The binder, a nanobody, covers a patch of the Holliday junction resolvase from a Nitrososphaerales archaeon where the end of a helix and its adjoining loop meet several strands. Hydrophobic side chains lie there among charged ones.

Target sequence: MVCLGSAYVRGRSAEYWVKGLLEDQGYLVIRSAASHTPIDLLAAKDGVRLAVQVKVKSRFTKEEKSELMKWAKHFEAKPILATKNRGRWVLKEVV

Starting nanobody sequence: DVQLQASGGGSVQAGGSLRLSCVASQNLSPVVEMGWYRQVPGSQRERVALILGEVKHYAGSVEGRFTISRDNAKNSIYLQMNNLKPEDSAVYYCRADFRGSYWGQGTQVTVSS

Backbone model:
Amino acid sequence: MVCLGSAYVRGRSAEYWVKGLLEDQGYLVIRSAASHTPIDLLAAKDGVRLAVQVKVKSRFTKEEKSELMKWAKHFEAKPILATKNRGRWVLKEVV
Amino acid sequence: DVQLQASGGGSVQAGGSLRLSCVASQNLSPVVEMGWYRQVPGSQRERVALILGEVKHYAGSVEGRFTISRDNAKNSIYLQMNNLKPEDSAVYYCRADFRGSYWGQGTQVTVSS
């Protein structure tokens, strides 16, 4: 019971952490409240737009990739995957 | 409190190449955004290239000719500048963005016809 709340909070904590990392770089960041979209964070700075999906411990599926790229294209943003690799966050452009 | 040291400038003829280097005085996280800016006397500094993690962004005027890269082990970023043009002549500055902006001292690039 408590573990379900903890898992949900952990996923949201990762999104807030990545939001803070981008804000530290000077990006304005909006976090999506909807769980059914592929974009967890939408960030912008000086004409650069990032559509970010945050993944903690699950695989990034082909379906998720396709949806992120579709949404990023419509926002005219770079599709970005943020993953935690050996204790460090890594941001990659999805191609 | 981060100091950035830019180097690698010089004089080349149009069509030539240069490689700029910028080393940070401290170990910076791979997710700290770094980049190159340039300034011609009488103008504002303009963005040339940015790197955030593995994500790169270029000004339209240099895309396809310039490549930004990062070596985290050396706390460094680089700008490989190919097919240089006279309009690329400027003082080039490196910058790191982490709770504010940190600027290196400039390195002069001069491209002659």
């Amino acid at each position: 019971m408590v573990c379900l709340g903890s898992a949900y909070v952990r996923g949201r904590s990762a999104e807030y952490w990545v939001k803070g990392l981008l804000e530290d770089q000077g990006y304005l960041v909006i976090r999506s409240a909807a769980s059914h979209t592929p974009i967890d964070l939408l960030a912008a700075k000086d004409g650069v737009r990032l559509a970010v999906q945050v993944k903690v411990k699950s695989r990034f599926t082909k379906e998720e990739k396709s949806e992120l790229m579709k949404w990023a294209k419509h926002f005219e943003a770079k599709p970005i995957l943020a993953t935690k690799n050996r204790g460090r966050w890594v941001l990659k452009e999805v191609v | 409190d981060v100091q950035l040291q830019a180097s690698g400038g010089g004089s080349v003829q149009a069509g030539g190449s240069l490689r700029l280097s910028c080393v940070a005085s401290q170990n910076l996280s791979p997710v700290v955004e770094m980049g190159w800016y340039r300034q011609v006397p009488g103008s504002q500094r303009e963005r040339v290239a940015l790197i955030l993690g593995e994500v790169k962004h270029y000004a339209g005027s240099v895309e396809g000719r310039f490549t930004i890269s990062r070596d985290n082990a050396k706390n460094s970023i680089y700008l490989q500048m190919n097919n240089l043009k006279p309009e690329d002549s400027a003082v080039y500055y490196c910058r790191a963005d982490f709770r504010g902006s940190y600027w290196g001292q400039g390195t002069q690039v001069t491209v002659s016809s």

Residues are numbered sequentially along each chain, without an antibody numbering scheme. All structures and effects of substitutions are inferred from computed predictions, and none is measured. Each design makes one substitution in the best design so far and is compared with it.

## Position 97 in CDR3

What is the expected binding outcome of D to Q at position 97? Probably improved binding. The binder's D97 rests against target Q25 and forms a salt bridge with target K45. Glutamine keeps the Q25 contact and gives up the bridge. Binder E33 also pairs with K45, so a second acid nearby may be unnecessary. Q97 is carried forward.

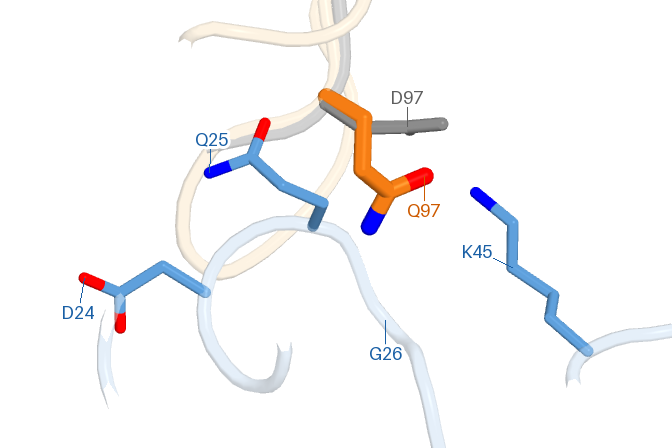
D to Q at position 97 near target D24, Q25 and K45, with the old side chain gray, the new one orange and target residues blue. Throughout, dashed lines are the polar contacts of just the one model drawn; the text goes by what most predictions agree on, which may be fewer bonds.

## Position 30 in CDR1

Does P to R at position 30 weaken predicted binding? Yes, greatly. The proline only grazes target R88, and with arginine no reliable complex is predicted. Losing proline's rigidity or bringing two positive charges together could be responsible. P30 stays.

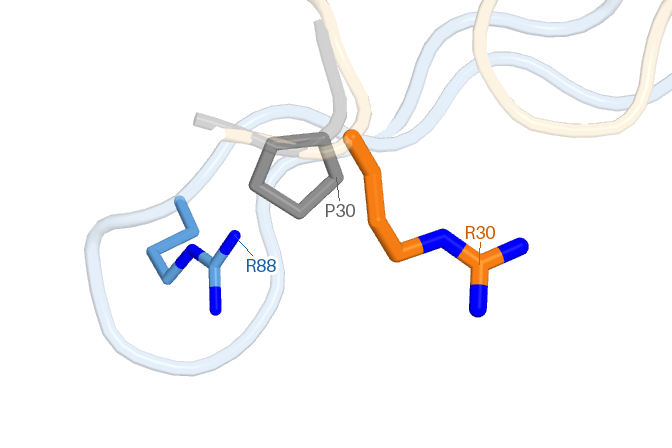
P to R at position 30, beside target R88.

## Position 32 in CDR1

Does predicted binding rise after V to S at position 32? No, it falls sharply. Valine hardly reaches target Q25, yet the serine design has no dependable placement on the target. So slight a contact does not explain the loss, and V32 stays.

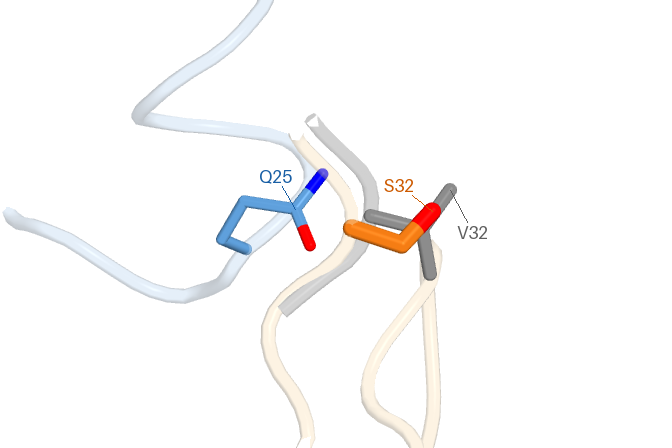
V to S at position 32, beside target Q25.

## Position 53 in CDR2

True or false: with G to S at position 53, is the binder expected to bind less well? False; it is predicted to bind far better. Glycine only brushes target L91, whereas serine packs against it and hydrogen bonds to its backbone. Binder E54 also gains contact with target V90, and binder E33 with target Y27. A small polar side chain seems to fasten the loop to this strand. S53 is carried forward.

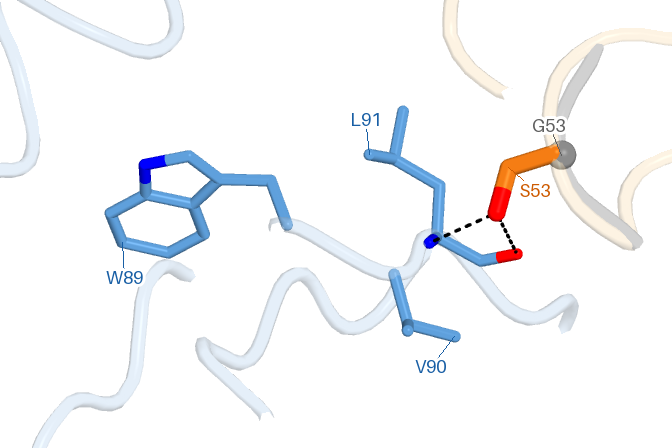
G to S at position 53, with target W89, V90 and L91.

## Position 31 in CDR1

How is V to Y at position 31 expected to affect binding? It probably diminishes it. Valine sits against target L21 and W89, and its backbone hydrogen bonds to target Q25. Tyrosine keeps all this, reaches target W17 and bonds to the W89 backbone. However, binder L52 shifts from target L91 to L21 and Q25, and binder E33 loses packing against target Y27. The ring may gain its contacts at its neighbors' expense. V31 stays.

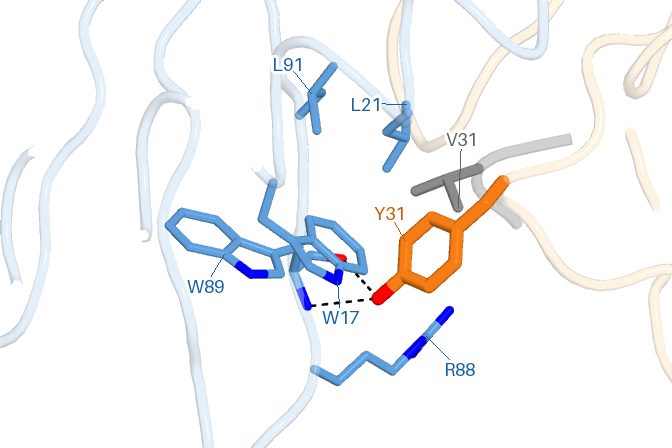
V to Y at position 31, with target W17, L21 and W89.

## Position 32 in CDR1

Does V to N at position 32 make the binder less effective? No; predicted binding is about equal. Asparagine, like valine, only skims target Q25. Binder L52 gains packing, while binder V31, E33 and F98 lose some. Since asparagine is tolerated, polarity alone cannot explain the serine result. V32 is retained.

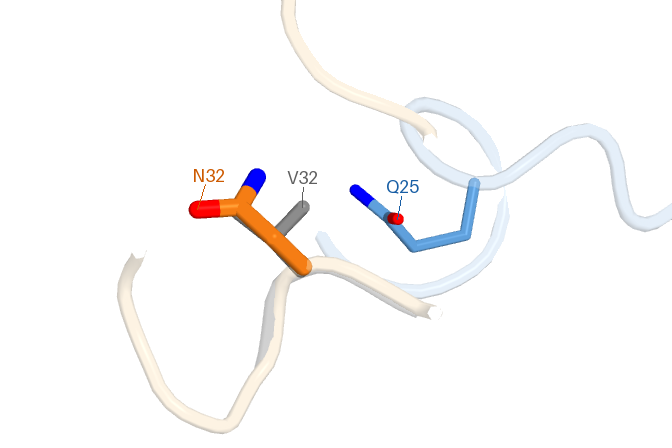
V to N at position 32, beside target Q25.

## Position 54 in CDR2

Does computed binding strengthen after E to W at position 54? No, it drops steeply. Glutamate lies against target V90 and K92, and its backbone hydrogen bonds to that of target L91. The tryptophan design yields no trustworthy complex. A flexible acid may suit the neighborhood of a lysine better than a hydrophobic ring does. E54 stays.

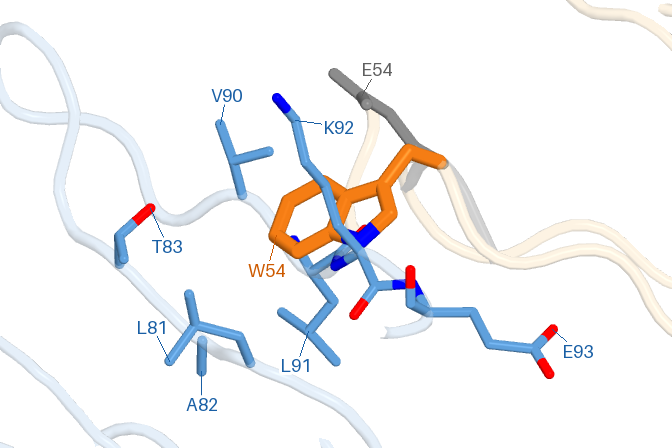
E to W at position 54, laid onto the earlier design's pose, with target V90, L91 and K92.

## Position 31 in CDR1

Is it true that V to H at position 31 lowers predicted binding? True, and by a wide margin. Valine's packing against target L21 and W89 gives way to an uncertain binding arrangement. Together with the tyrosine result, this suggests that the site prefers a compact hydrophobic group to a ring with polar atoms. V31 stays.

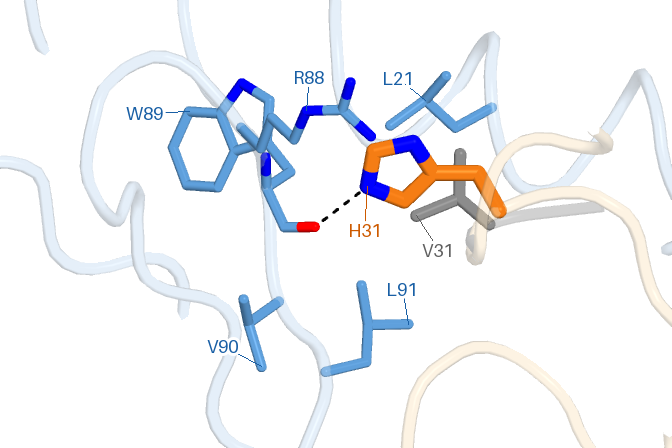
V to H at position 31, with target L21, R88 and W89.

## Position 33 in CDR1

What should E to Q at position 33 do to binding? It probably diminishes it severely. Glutamate packs against and hydrogen bonds with target Q25 and Y27, and forms a salt bridge with target K45. With glutamine, the binder cannot be placed reliably. The shapes are nearly identical, so charge probably matters, perhaps especially with position 97 already neutral. E33 stays.

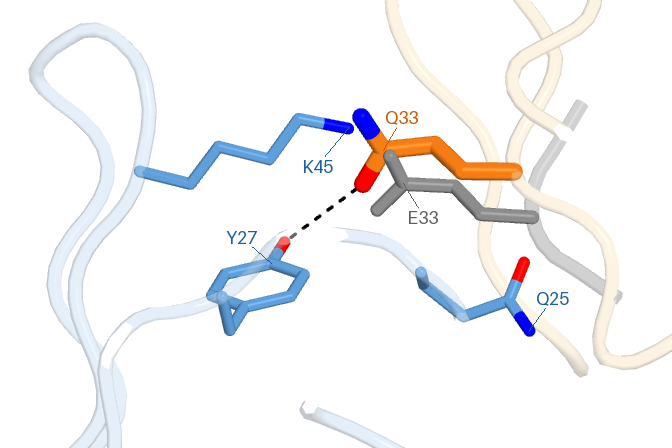
E to Q at position 33, with target Q25, Y27 and K45.

## Position 57 in CDR2

Does H to I at position 57 reduce expected binding? No, it improves it. Both residues rest on target V48 and K78, and isoleucine plausibly better matches the valine and the lysine's hydrocarbon stem. Binder R47, in the framework, trades a hydrogen bond to the target D46 backbone for packing against V48. The predicted gain comes despite binder K56 losing a backbone hydrogen bond to K78 and binder V31 leaving target W89. I57 is carried forward.

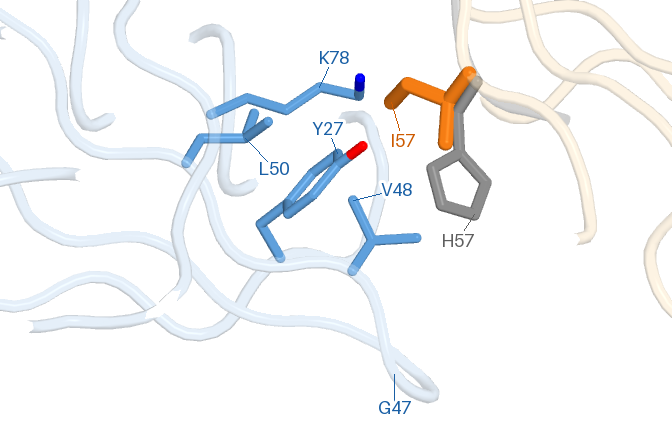
H to I at position 57, with target V48, L50 and K78.

## Position 98 in CDR3

Is binding predicted to rise after F to Y at position 98? No, it stays essentially flat. Either ring lies against target D24, and the added hydroxyl makes no new interaction with the target. F98 is retained.

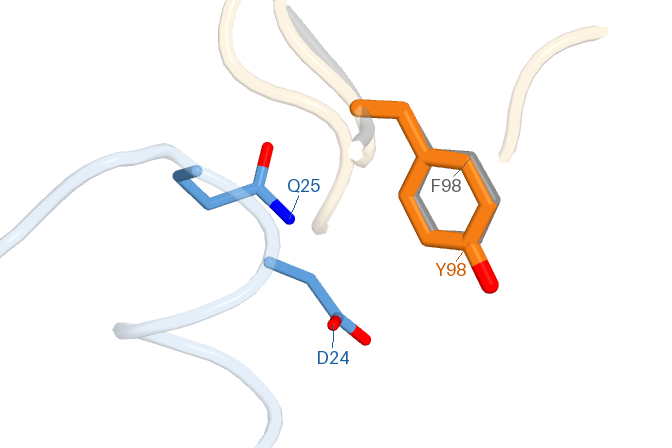
F to Y at position 98, with target D24 and Q25.

## Position 53 in CDR2

True or false: does S to G at position 53 leave predicted binding weaker? True, much weaker. The reversal removes serine's packing and hydrogen bond with target L91. Binder V31 also loses its backbone bond to target Q25, though binder L52 gains contact with target Y27. Serine's benefit evidently persists alongside I57, and S53 stays.

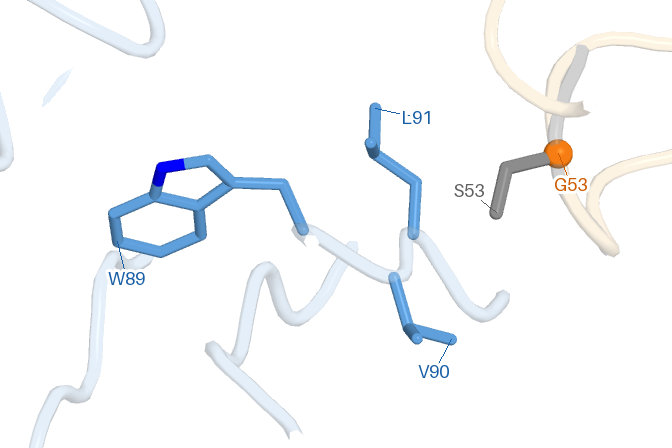
S to G at position 53, with target W89, V90 and L91.

## Position 29 in CDR1

What is the likely effect of S to N at position 29? Probably little change in binding. Both small polar residues make only glancing contact with target R88, suggesting a peripheral position. Binder V31 regains target W89 without clear benefit. S29 is retained.

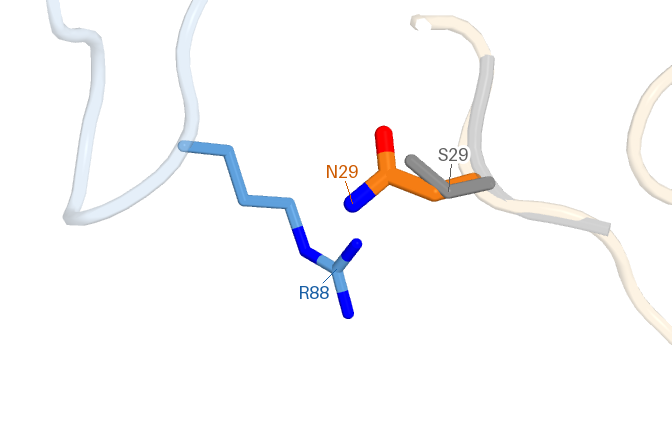
S to N at position 29, beside target R88.

## Position 54 in CDR2

Does E to V at position 54 make the binder less effective? Yes, far less in the prediction. Valine preserves the backbone bond to target L91 and contact with K92, but loses V90. Binder V31 loses its bond to target Q25, although it and binder L52 gain packing. Both valine and tryptophan remove a negative charge near K92, which may matter even though no salt bridge is modelled. E54 stays.

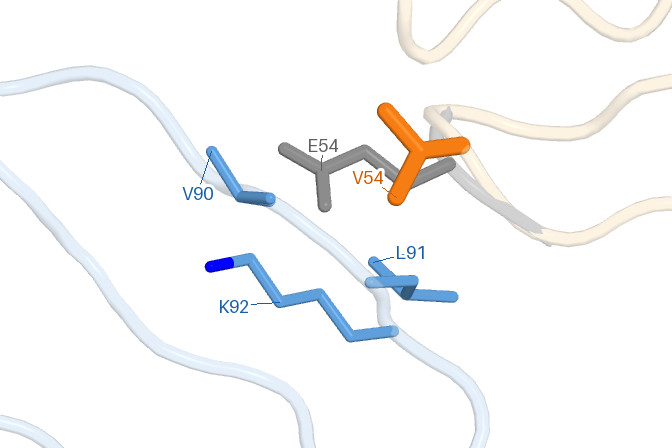
E to V at position 54, with target V90, L91 and K92.

## Position 52 in CDR2

Does modelled binding increase after L to E at position 52? No, it falls a long way. Leucine packs against target L91, and the glutamate design finds no convincing placement. Putting a charge into a largely hydrophobic patch is probably costly, since it must shed water. L52 stays.

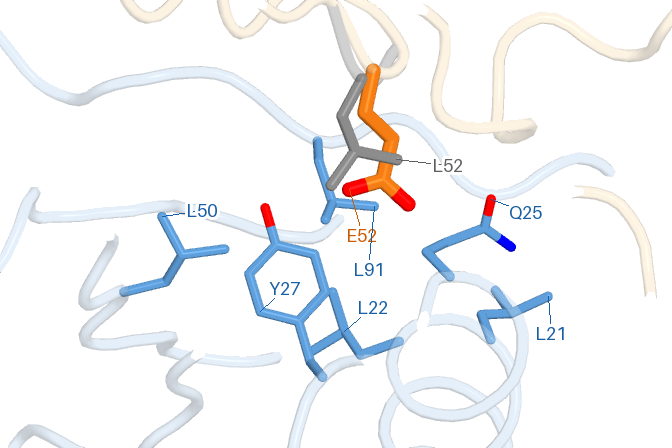
L to E at position 52, laid onto the earlier design's pose, with target L21, Y27, L50 and L91.

## Position 53 in CDR2

Is it true that S to F at position 53 weakens expected binding? True, it is predicted to bind less well. Phenylalanine spreads across target L21, W89, V90 and L91, and binder residues 26, 28 and 29 reach target L4. But serine's hydrogen bond to L91 disappears, as does the packing of binder L52 on L91 and binder E33 on target Y27. Broader contact apparently cannot replace these interactions. S53 stays.

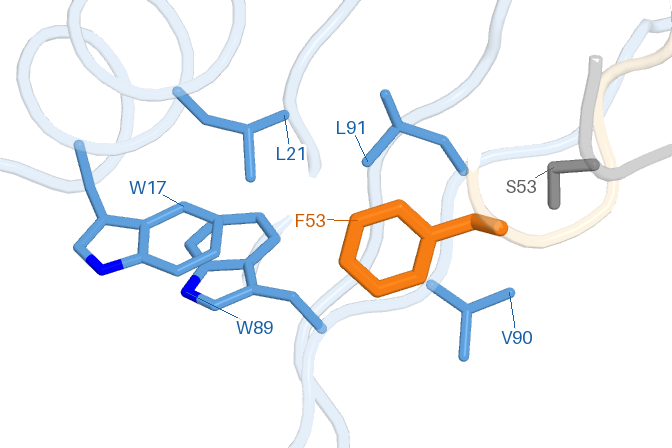
S to F at position 53, with target L21, W89, V90 and L91.

## What this target wants

The best design overall combines D to Q at position 97, G to S at position 53 and H to I at position 57. It is predicted to bind far better than the start, with a confidently modelled interface in which binder Q97 now hydrogen bonds to target K45.

Final nanobody sequence: DVQLQASGGGSVQAGGSLRLSCVASQNLSPVVEMGWYRQVPGSQRERVALILSEVKIYAGSVEGRFTISRDNAKNSIYLQMNNLKPEDSAVYYCRAQFRGSYWGQGTQVTVSS

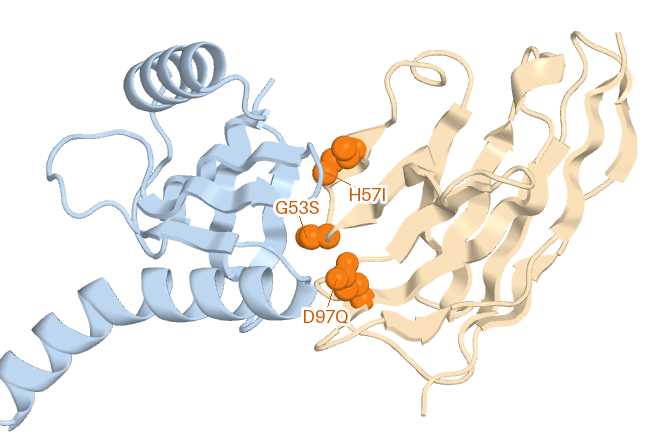
The final complex, with the target pale blue, the binder pale orange and the side chains that differ from the start as orange spheres.

Along the target strand bearing V90, L91 and K92, the predictions favor a binder with hydrophobic L52, small hydrogen-bonding S53 and acidic E54, followed by I57 against target V48 and K78. Around target L21, Q25, Y27 and K45, they favor compact V31, negatively charged E33 and neutral, polar Q97. Binder V55 and R99 also contact the target, the latter through a salt bridge to D24, but neither is varied.

Conservative substitutions at binder positions 29 and 98 are tolerated, as is asparagine at 32. The predictions argue against rings at 31 and 53, glycine at 53, an acid at 52, and removing the acid at 33 or 54. Arginine at 30 and serine at 32 are also disfavored, even though these positions scarcely meet the target.